# Nanobody design against an LpdD-like protein from Bilophila

The nanobody covers a surface where a strand and its adjoining loop lie beside a helix, mixing charged side chains with small hydrophobic patches. The target is the LpdD-like chaperone-like domain-containing protein from Bilophila. All structures and outcomes here are computed predictions, untested by experiment.

Target sequence: MIGDATLTRLVRGKEIVLNARRQGGDCLLSVTGGDAPHIGAAALCADGEIRRLDRNGHREGELAAELAERAASKLGCCVCAVCGIHFDGISRAEIASVVAAVRDMADTWLGSASHH

Starting nanobody: EVKLVESGGGLVQPGGSLRLSCAASGGDVIIARVGWYRQTPGKQRDLVADIGYSGTTNYGDSVKGRFTISRDNTKNTVYLQMNSLKPEDTAVYYCARLRLYRRPGGKPEPAYWGQGTQVTVSS

The predicted pose of the binder on its target:
Amino acid sequence: MIGDATLTRLVRGKEIVLNARRQGGDCLLSVTGGDAPHIGAAALCADGEIRRLDRNGHREGELAAELAERAASKLGCCVCAVCGIHFDGISRAEIASVVAAVRDMADTWLGSASHH
Amino acid sequence: EVKLVESGGGLVQPGGSLRLSCAASGGDVIIARVGWYRQTPGKQRDLVADIGYSGTTNYGDSVKGRFTISRDNTKNTVYLQMNSLKPEDTAVYYCARLRLYRRPGGKPEPAYWGQGTQVTVSS
């Protein structure tokens, strides 16, 4: 059984933190970090649908939706993901590094099969 | 209400290729997972492939290596590239919006179906 987790990666010397918390059979995900951690977007994956609210821009909303769907598919449950990552003066290559780090944390969390 | 419209079916010779499209329209809702299914007369609809918003995929054993499912989220469209087609692939192909099964390891379950598109592989 894949359970609660807190994972951290460094990008540009700043932490990006993925926190996963089971809520009964469902799951809450939080991904935040960088120069100014915040709430930038949320996505709810339930009943085969994704509902998304963007505060700051499409990129965080896309990532939130991706994570919610991926976790929902793997766990077989409803997932709400909230993303808020900001870096001052971020380049395209650095954005790719942020996305890769988040995906790697999700891989690690969802790949931690319940052998415990 | 989101509607699914299939296209791209037709008649093709063995060894040929076809590309099916499943376009989603209506409402402001993102479909989490979409599957392609196929049905021959007198049989149930069998999973061919499915794909999630995240890009994760599953394939039926008989099509693995020959078919590729892909998704363009900006167009709300899912594609099924069918290569090395065989007569056994002859069927009506349906796209479906999937609902996730609530148990660990549960299989996705189709909730809404498109109209279907005929694929015929014959000499």

Numbering is sequential along each chain and follows no antibody scheme. In the starting model, binder I30 and A32 in CDR1 form backbone hydrogen bonds with target I50 and G48. Binder R33, with Y53 and S54 in CDR2, meets the helix around target E69. In CDR3, R97 pairs with target E49, L100 rests against the helix, and R102 pairs with target D26.

Each trial modifies the template, meaning the best design so far, initially the starting nanobody.

## 1. Positions 53 and 56

With Y to E at position 53 and T to S at position 56, predicted binding comes out far weaker than for the template, which stays. Binder Y53 lies against target I50, A65, E66 and E69, whereas T56 only grazes the helix. The variant cannot be placed reliably. Exchanging a ring for a negative charge beside target glutamates is a plausible cause.

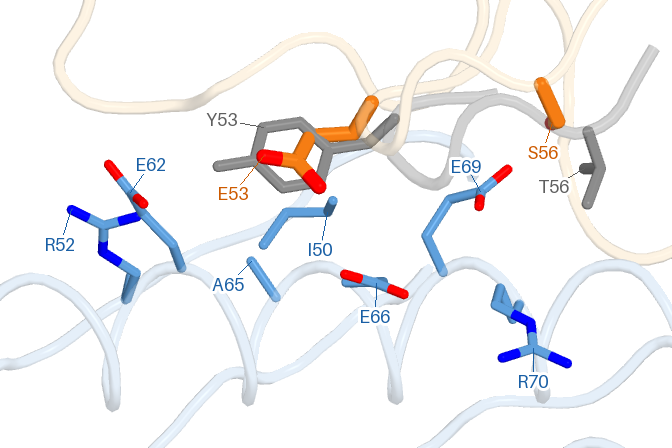
Y to E at 53 and T to S at 56 near target I50, E66, E69 and R70, with old side chains gray, new ones orange and target residues blue. Dashes in these pictures mark polar contacts in a single prediction; the description keeps to bonds found in a majority of the models.

## 2. Positions 29 and 53

Substituting V to Y at position 29 and Y to M at position 53 strongly disfavors predicted binding, and neither is kept. Binder V29 originally contacts target E49. No dependable arrangement emerges for the variant. Flexible methionine may cover the helix less well than a flat ring, though the added bulk at 29 could also contribute.

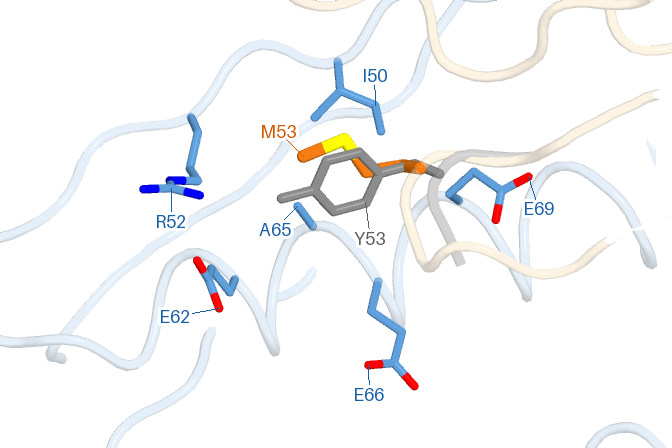
Y to M at 53 near target I50, A65, E66 and E69.

## 3. Positions 29 and 33

The variant with V to K at position 29 and R to Y at position 33 is judged about equivalent in predicted binding, so the template stands. Binder K29 gains a salt bridge to target E49 but approaches the positive target R51. Binder Y33 trades arginine's salt bridge to target E69 for a hydrogen bond and packs against target G48, E69 and S73. Gains and costs may cancel.

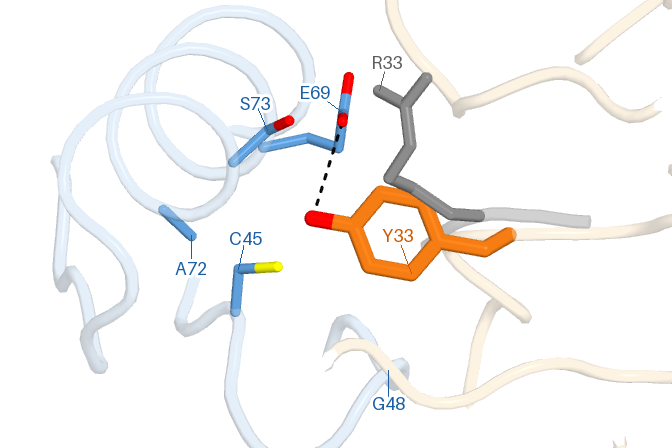
R to Y at 33 near target G48, E69 and S73.

## 4. Positions 32 and 33

With A to V at position 32 and R to H at position 33, modelled binding is weaker, and the template remains. Binder A32 fits against target G48, E49 and I50, while R33 bonds to target E69 and S73. The variant's placement is uncertain. Branched valine might crowd the backbone pairing, and histidine lacks arginine's reach and dependable charge.

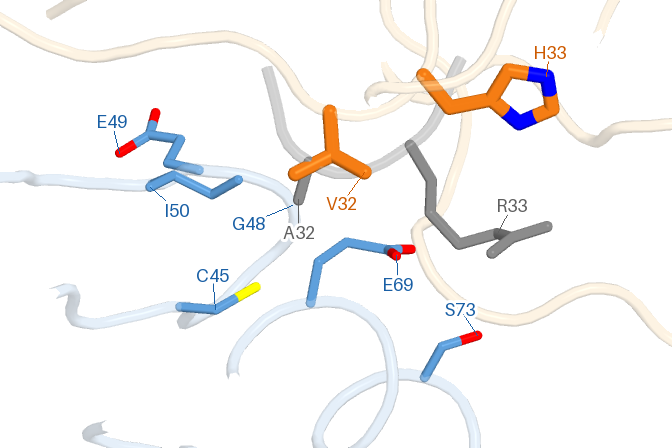
A to V at 32 and R to H at 33 near target G48, I50 and E69.

## 5. Positions 30 and 100

Substituting I to Y at position 30 and L to K at position 100 disfavors predicted binding, and both are dropped. Binder Y30 keeps the backbone bond to target I50, but its packing moves from I50 to target R52. Binder K100 loses leucine's contacts with target A72 and S73, and binder A32 loses contact with target E49. Poorer nonpolar packing may explain the decline.

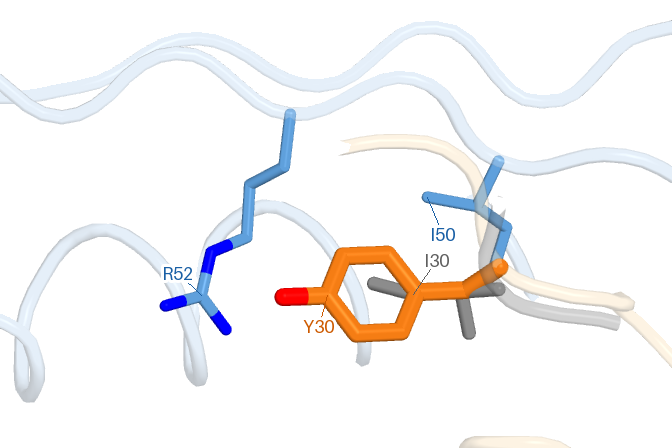
I to Y at 30 near target I50 and R52.

## 6. Positions 30 and 53

The variant with I to N at position 30 and Y to R at position 53 is predicted to bind far worse and is discarded. Both original side chains lean on target I50, and the variant has no trustworthy docked position. Arginine might seem suited to the acidic helix, but two polar replacements probably make poor partners for that isoleucine.

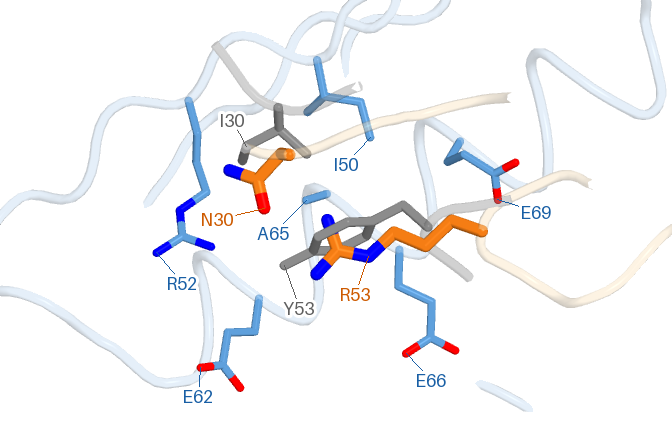
I to N at 30 and Y to R at 53 near target I50, E66 and E69.

## 7. Positions 33 and 99

With R to N at position 33 and R to S at position 99, computed binding is far weaker, leaving the template unchanged. Binder R33 pairs with target E69, while R99 only brushes target D47 and G48. The variant's contacts are unresolved. Asparagine may be too short to reach the helix, and losing two positive charges could reduce attraction to this acidic surface.

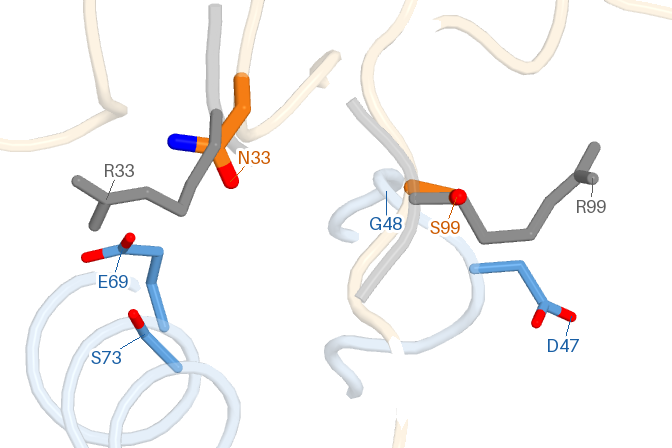
R to N at 33 and R to S at 99 near target D47, G48, E69 and S73.

## 8. Positions 32 and 104

Substituting A to H at position 32 and P to I at position 104 strongly disfavors modelled binding, and neither carries forward. No reliable complex results. Histidine may not fit where binder A32 meets the backbone of target G48. Binder P104 only skims target L75, but replacing proline could alter the shape of CDR3.

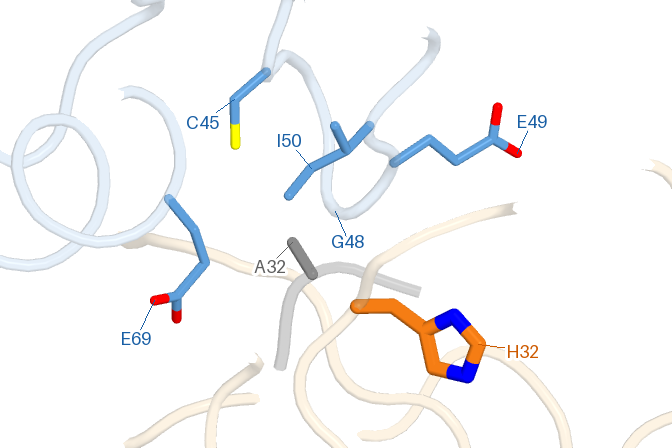
A to H at 32 near target G48, E49 and I50.

## 9. Positions 29 and 102

The variant with V to D at position 29 and R to Y at position 102 is judged worse in predicted binding and is set aside. Binder D29 gains a salt bridge to target R51 but brings negative charge close to target E49. Binder Y102 packs against target G76 and C77, giving up arginine's salt bridge to target D26. The new contacts apparently fail to repay those costs.

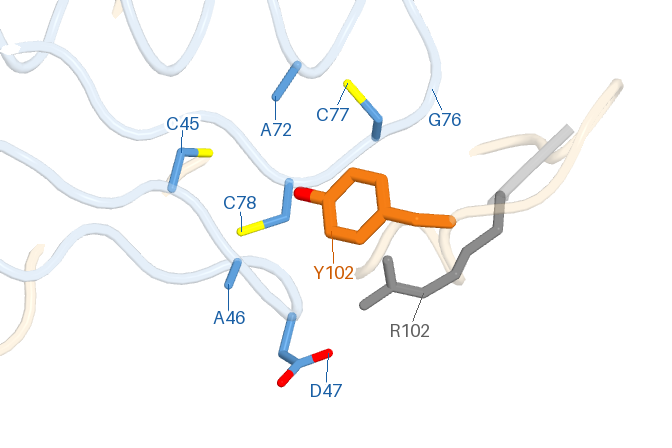
R to Y at 102 near target G76 and C77.

## 10. Positions 29 and 56

With V to G at position 29 and T to S at position 56, predicted binding is about equal to the template, which is retained. Glycine gives up valine's packing against target E49, and serine makes no lasting contact. Binder I30, A32 and Y53 also lose some packing. In possible compensation, binder D28 pairs with target R51, binder R97 bonds to the backbone of target D47, and binder L100 reaches target G48.

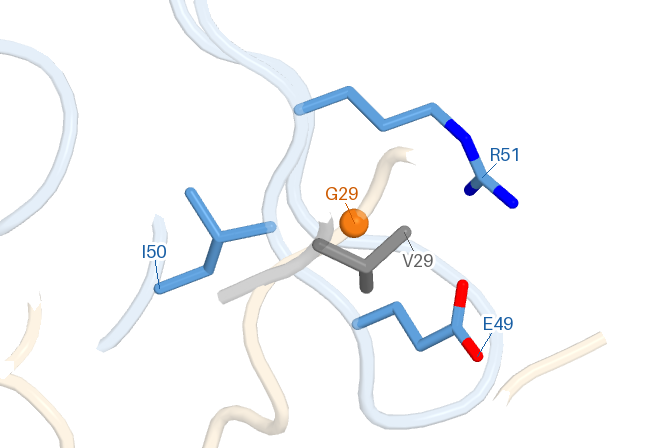
V to G at 29 near target E49, I50 and R51.

## 11. Positions 53 and 99

Substituting Y to L at position 53 and R to E at position 99 strongly disfavors predicted binding, so the template stays. The model cannot settle where the variant sits. Leucine may not reproduce the ring's spread across target I50 and the helix, while glutamate at 99 could repel target D47.

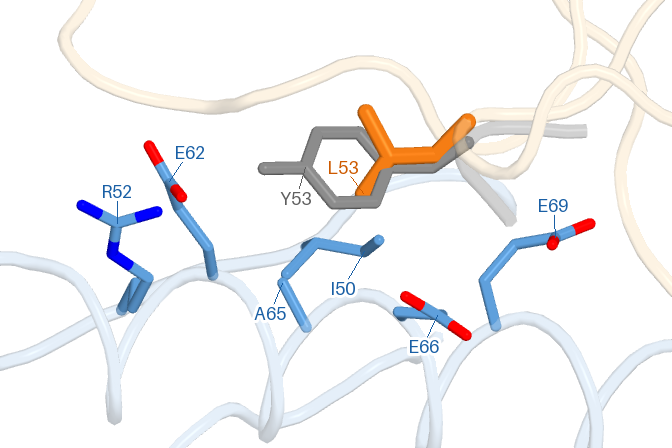
Y to L at 53 near target I50, A65, E66 and E69.

## 12. Positions 31 and 54

The variant with I to N at position 31 and S to Q at position 54 is expected to bind far worse and is dropped. Binder S54 nestles against target E66 and R70 and hydrogen-bonds to target E69. No reliable placement remains, perhaps because glutamine is too long for that fit. Binder I31 hardly meets the target but might support CDR1.

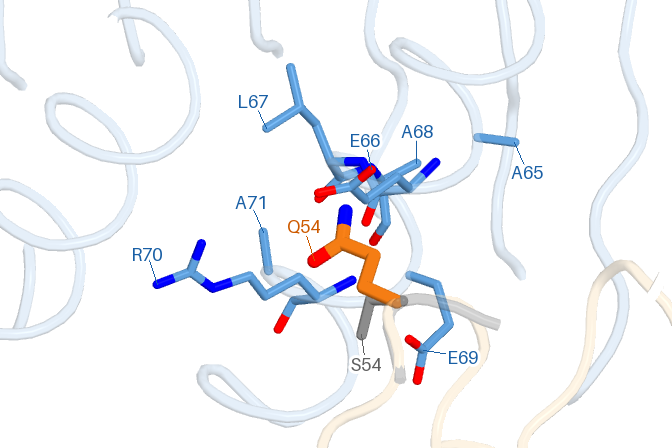
S to Q at 54 near target E66, E69 and R70, with the variant laid onto the template's pose.

## 13. Positions 32 and 52

With A to N at position 32 and G to K at position 52, modelled binding is far weaker, and neither is adopted. Binder A32 sits tight against target G48, and binder G52 lies just at the reach of target E69. The variant's geometry is uncertain, but both substitutions enlarge small residues, so crowding is a reasonable inference.

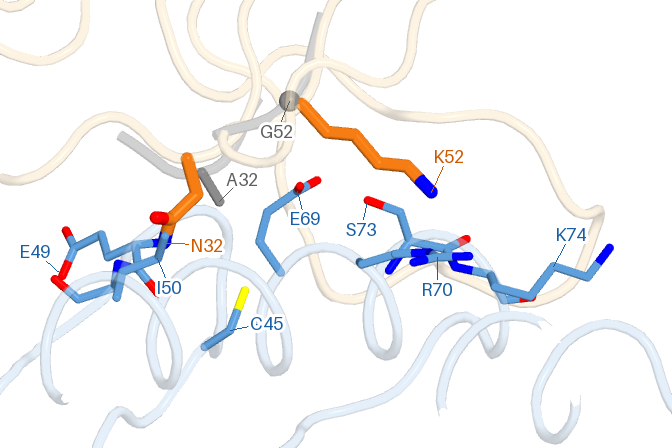
A to N at 32 and G to K at 52 near target I50, E69 and S73, with the variant laid onto the template's pose.

## 14. Positions 101 and 107

Substituting Y to P at position 101 and K to R at position 107 strongly favors predicted binding, and this variant becomes the template. Binder P101 packs against target G76, which tyrosine only grazes. Position 107 makes no stable target contact before or after. Proline may hold CDR3 in a suitable shape, although the two substitutions' effects cannot be separated.

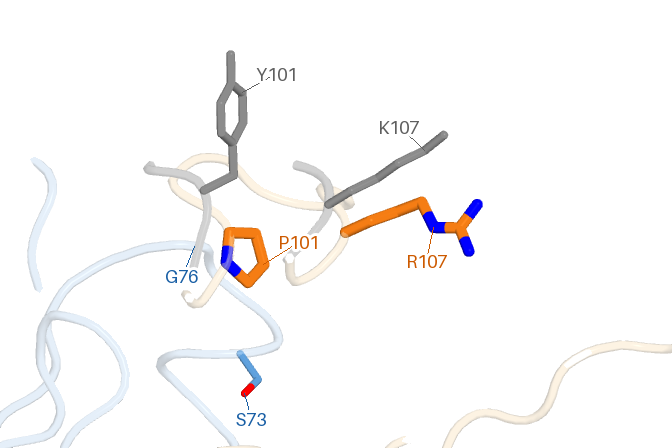
Y to P at 101 and K to R at 107, shown with target S73 and G76.

## 15. Positions 57 and 109

The variant with T to I at position 57 and E to T at position 109 is judged better in predicted binding, and both join the template. Neither position holds a target contact before or after, so contacts do not explain the gain. Removing a negative charge might help near an acidic surface.

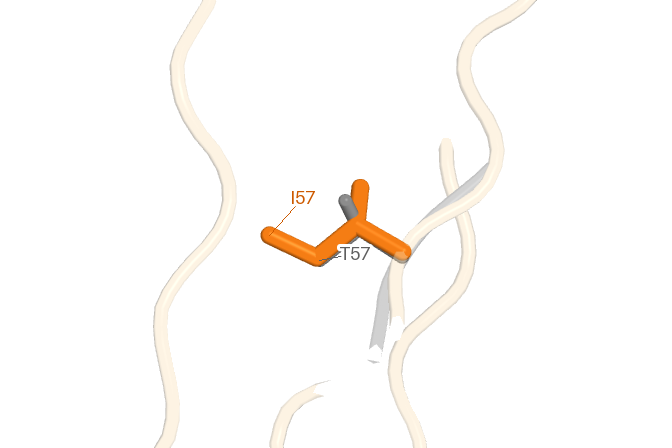
T to I at 57, with no target residue close enough to be drawn.

## 16. Positions 29 and 98

With V to G at position 29 and L to F at position 98, predicted binding is far weaker, and the template stands. Glycine again loses packing against target E49, while position 98 stays marginal to target G48. Binder V2 and D28 gain contacts with target E49 and R51 respectively, but binder L100 and P104 lose target A72 and L75. Since glycine is tolerated in trial 10, phenylalanine may be displacing CDR3, though the different template leaves this uncertain.

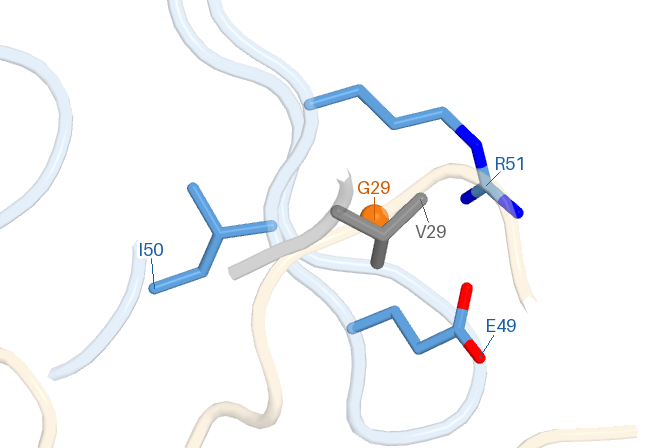
V to G at 29 beside target E49, I50 and R51.

## What this target wants from a binder

The best design comes from trial 15 and is predicted to bind far better than the start. It carries T to I at position 57, Y to P at position 101, K to R at position 107 and E to T at position 109.

Final nanobody: EVKLVESGGGLVQPGGSLRLSCAASGGDVIIARVGWYRQTPGKQRDLVADIGYSGTINYGDSVKGRFTISRDNTKNTVYLQMNSLKPEDTAVYYCARLRLPRRPGGRPTPAYWGQGTQVTVSS

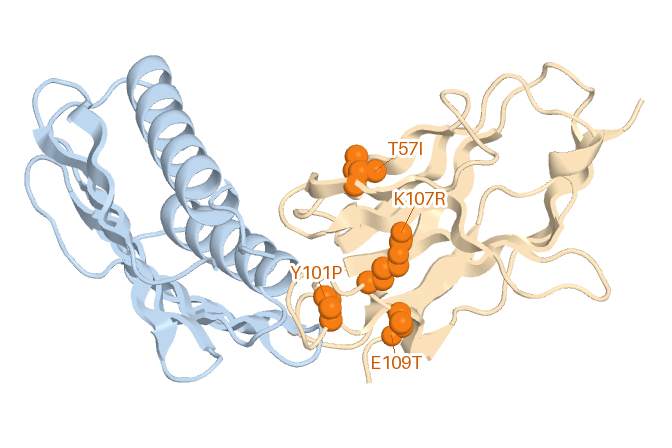
The final complex, with the target pale blue, the binder pale orange and side chains that differ from the start as orange spheres.

The predictions favor preserving the backbone pairing of binder I30 and A32 with target I50 and G48, with an aliphatic side chain at 30 and a very small one at 32. Against the helix, they favor tyrosine at 53, a small hydrogen-bonding residue at 54, and a side chain at 33 that reaches target E69, as arginine and tyrosine do. Binder R97, never varied, supplies a salt bridge to target E49.

In CDR3, they favor nonpolar contact by binder L100, P101 and P104 with target A72, G76 and L75 respectively. The predicted gains come from substitutions at or beyond the edge of the interface, and position 29 can tolerate some variety.

The models argue against enlarging binder positions 32, 52 or 54, replacing Y53, shortening R33, or adding negative charge near target acids. Because every trial pairs two substitutions, these preferences for individual positions remain inferences.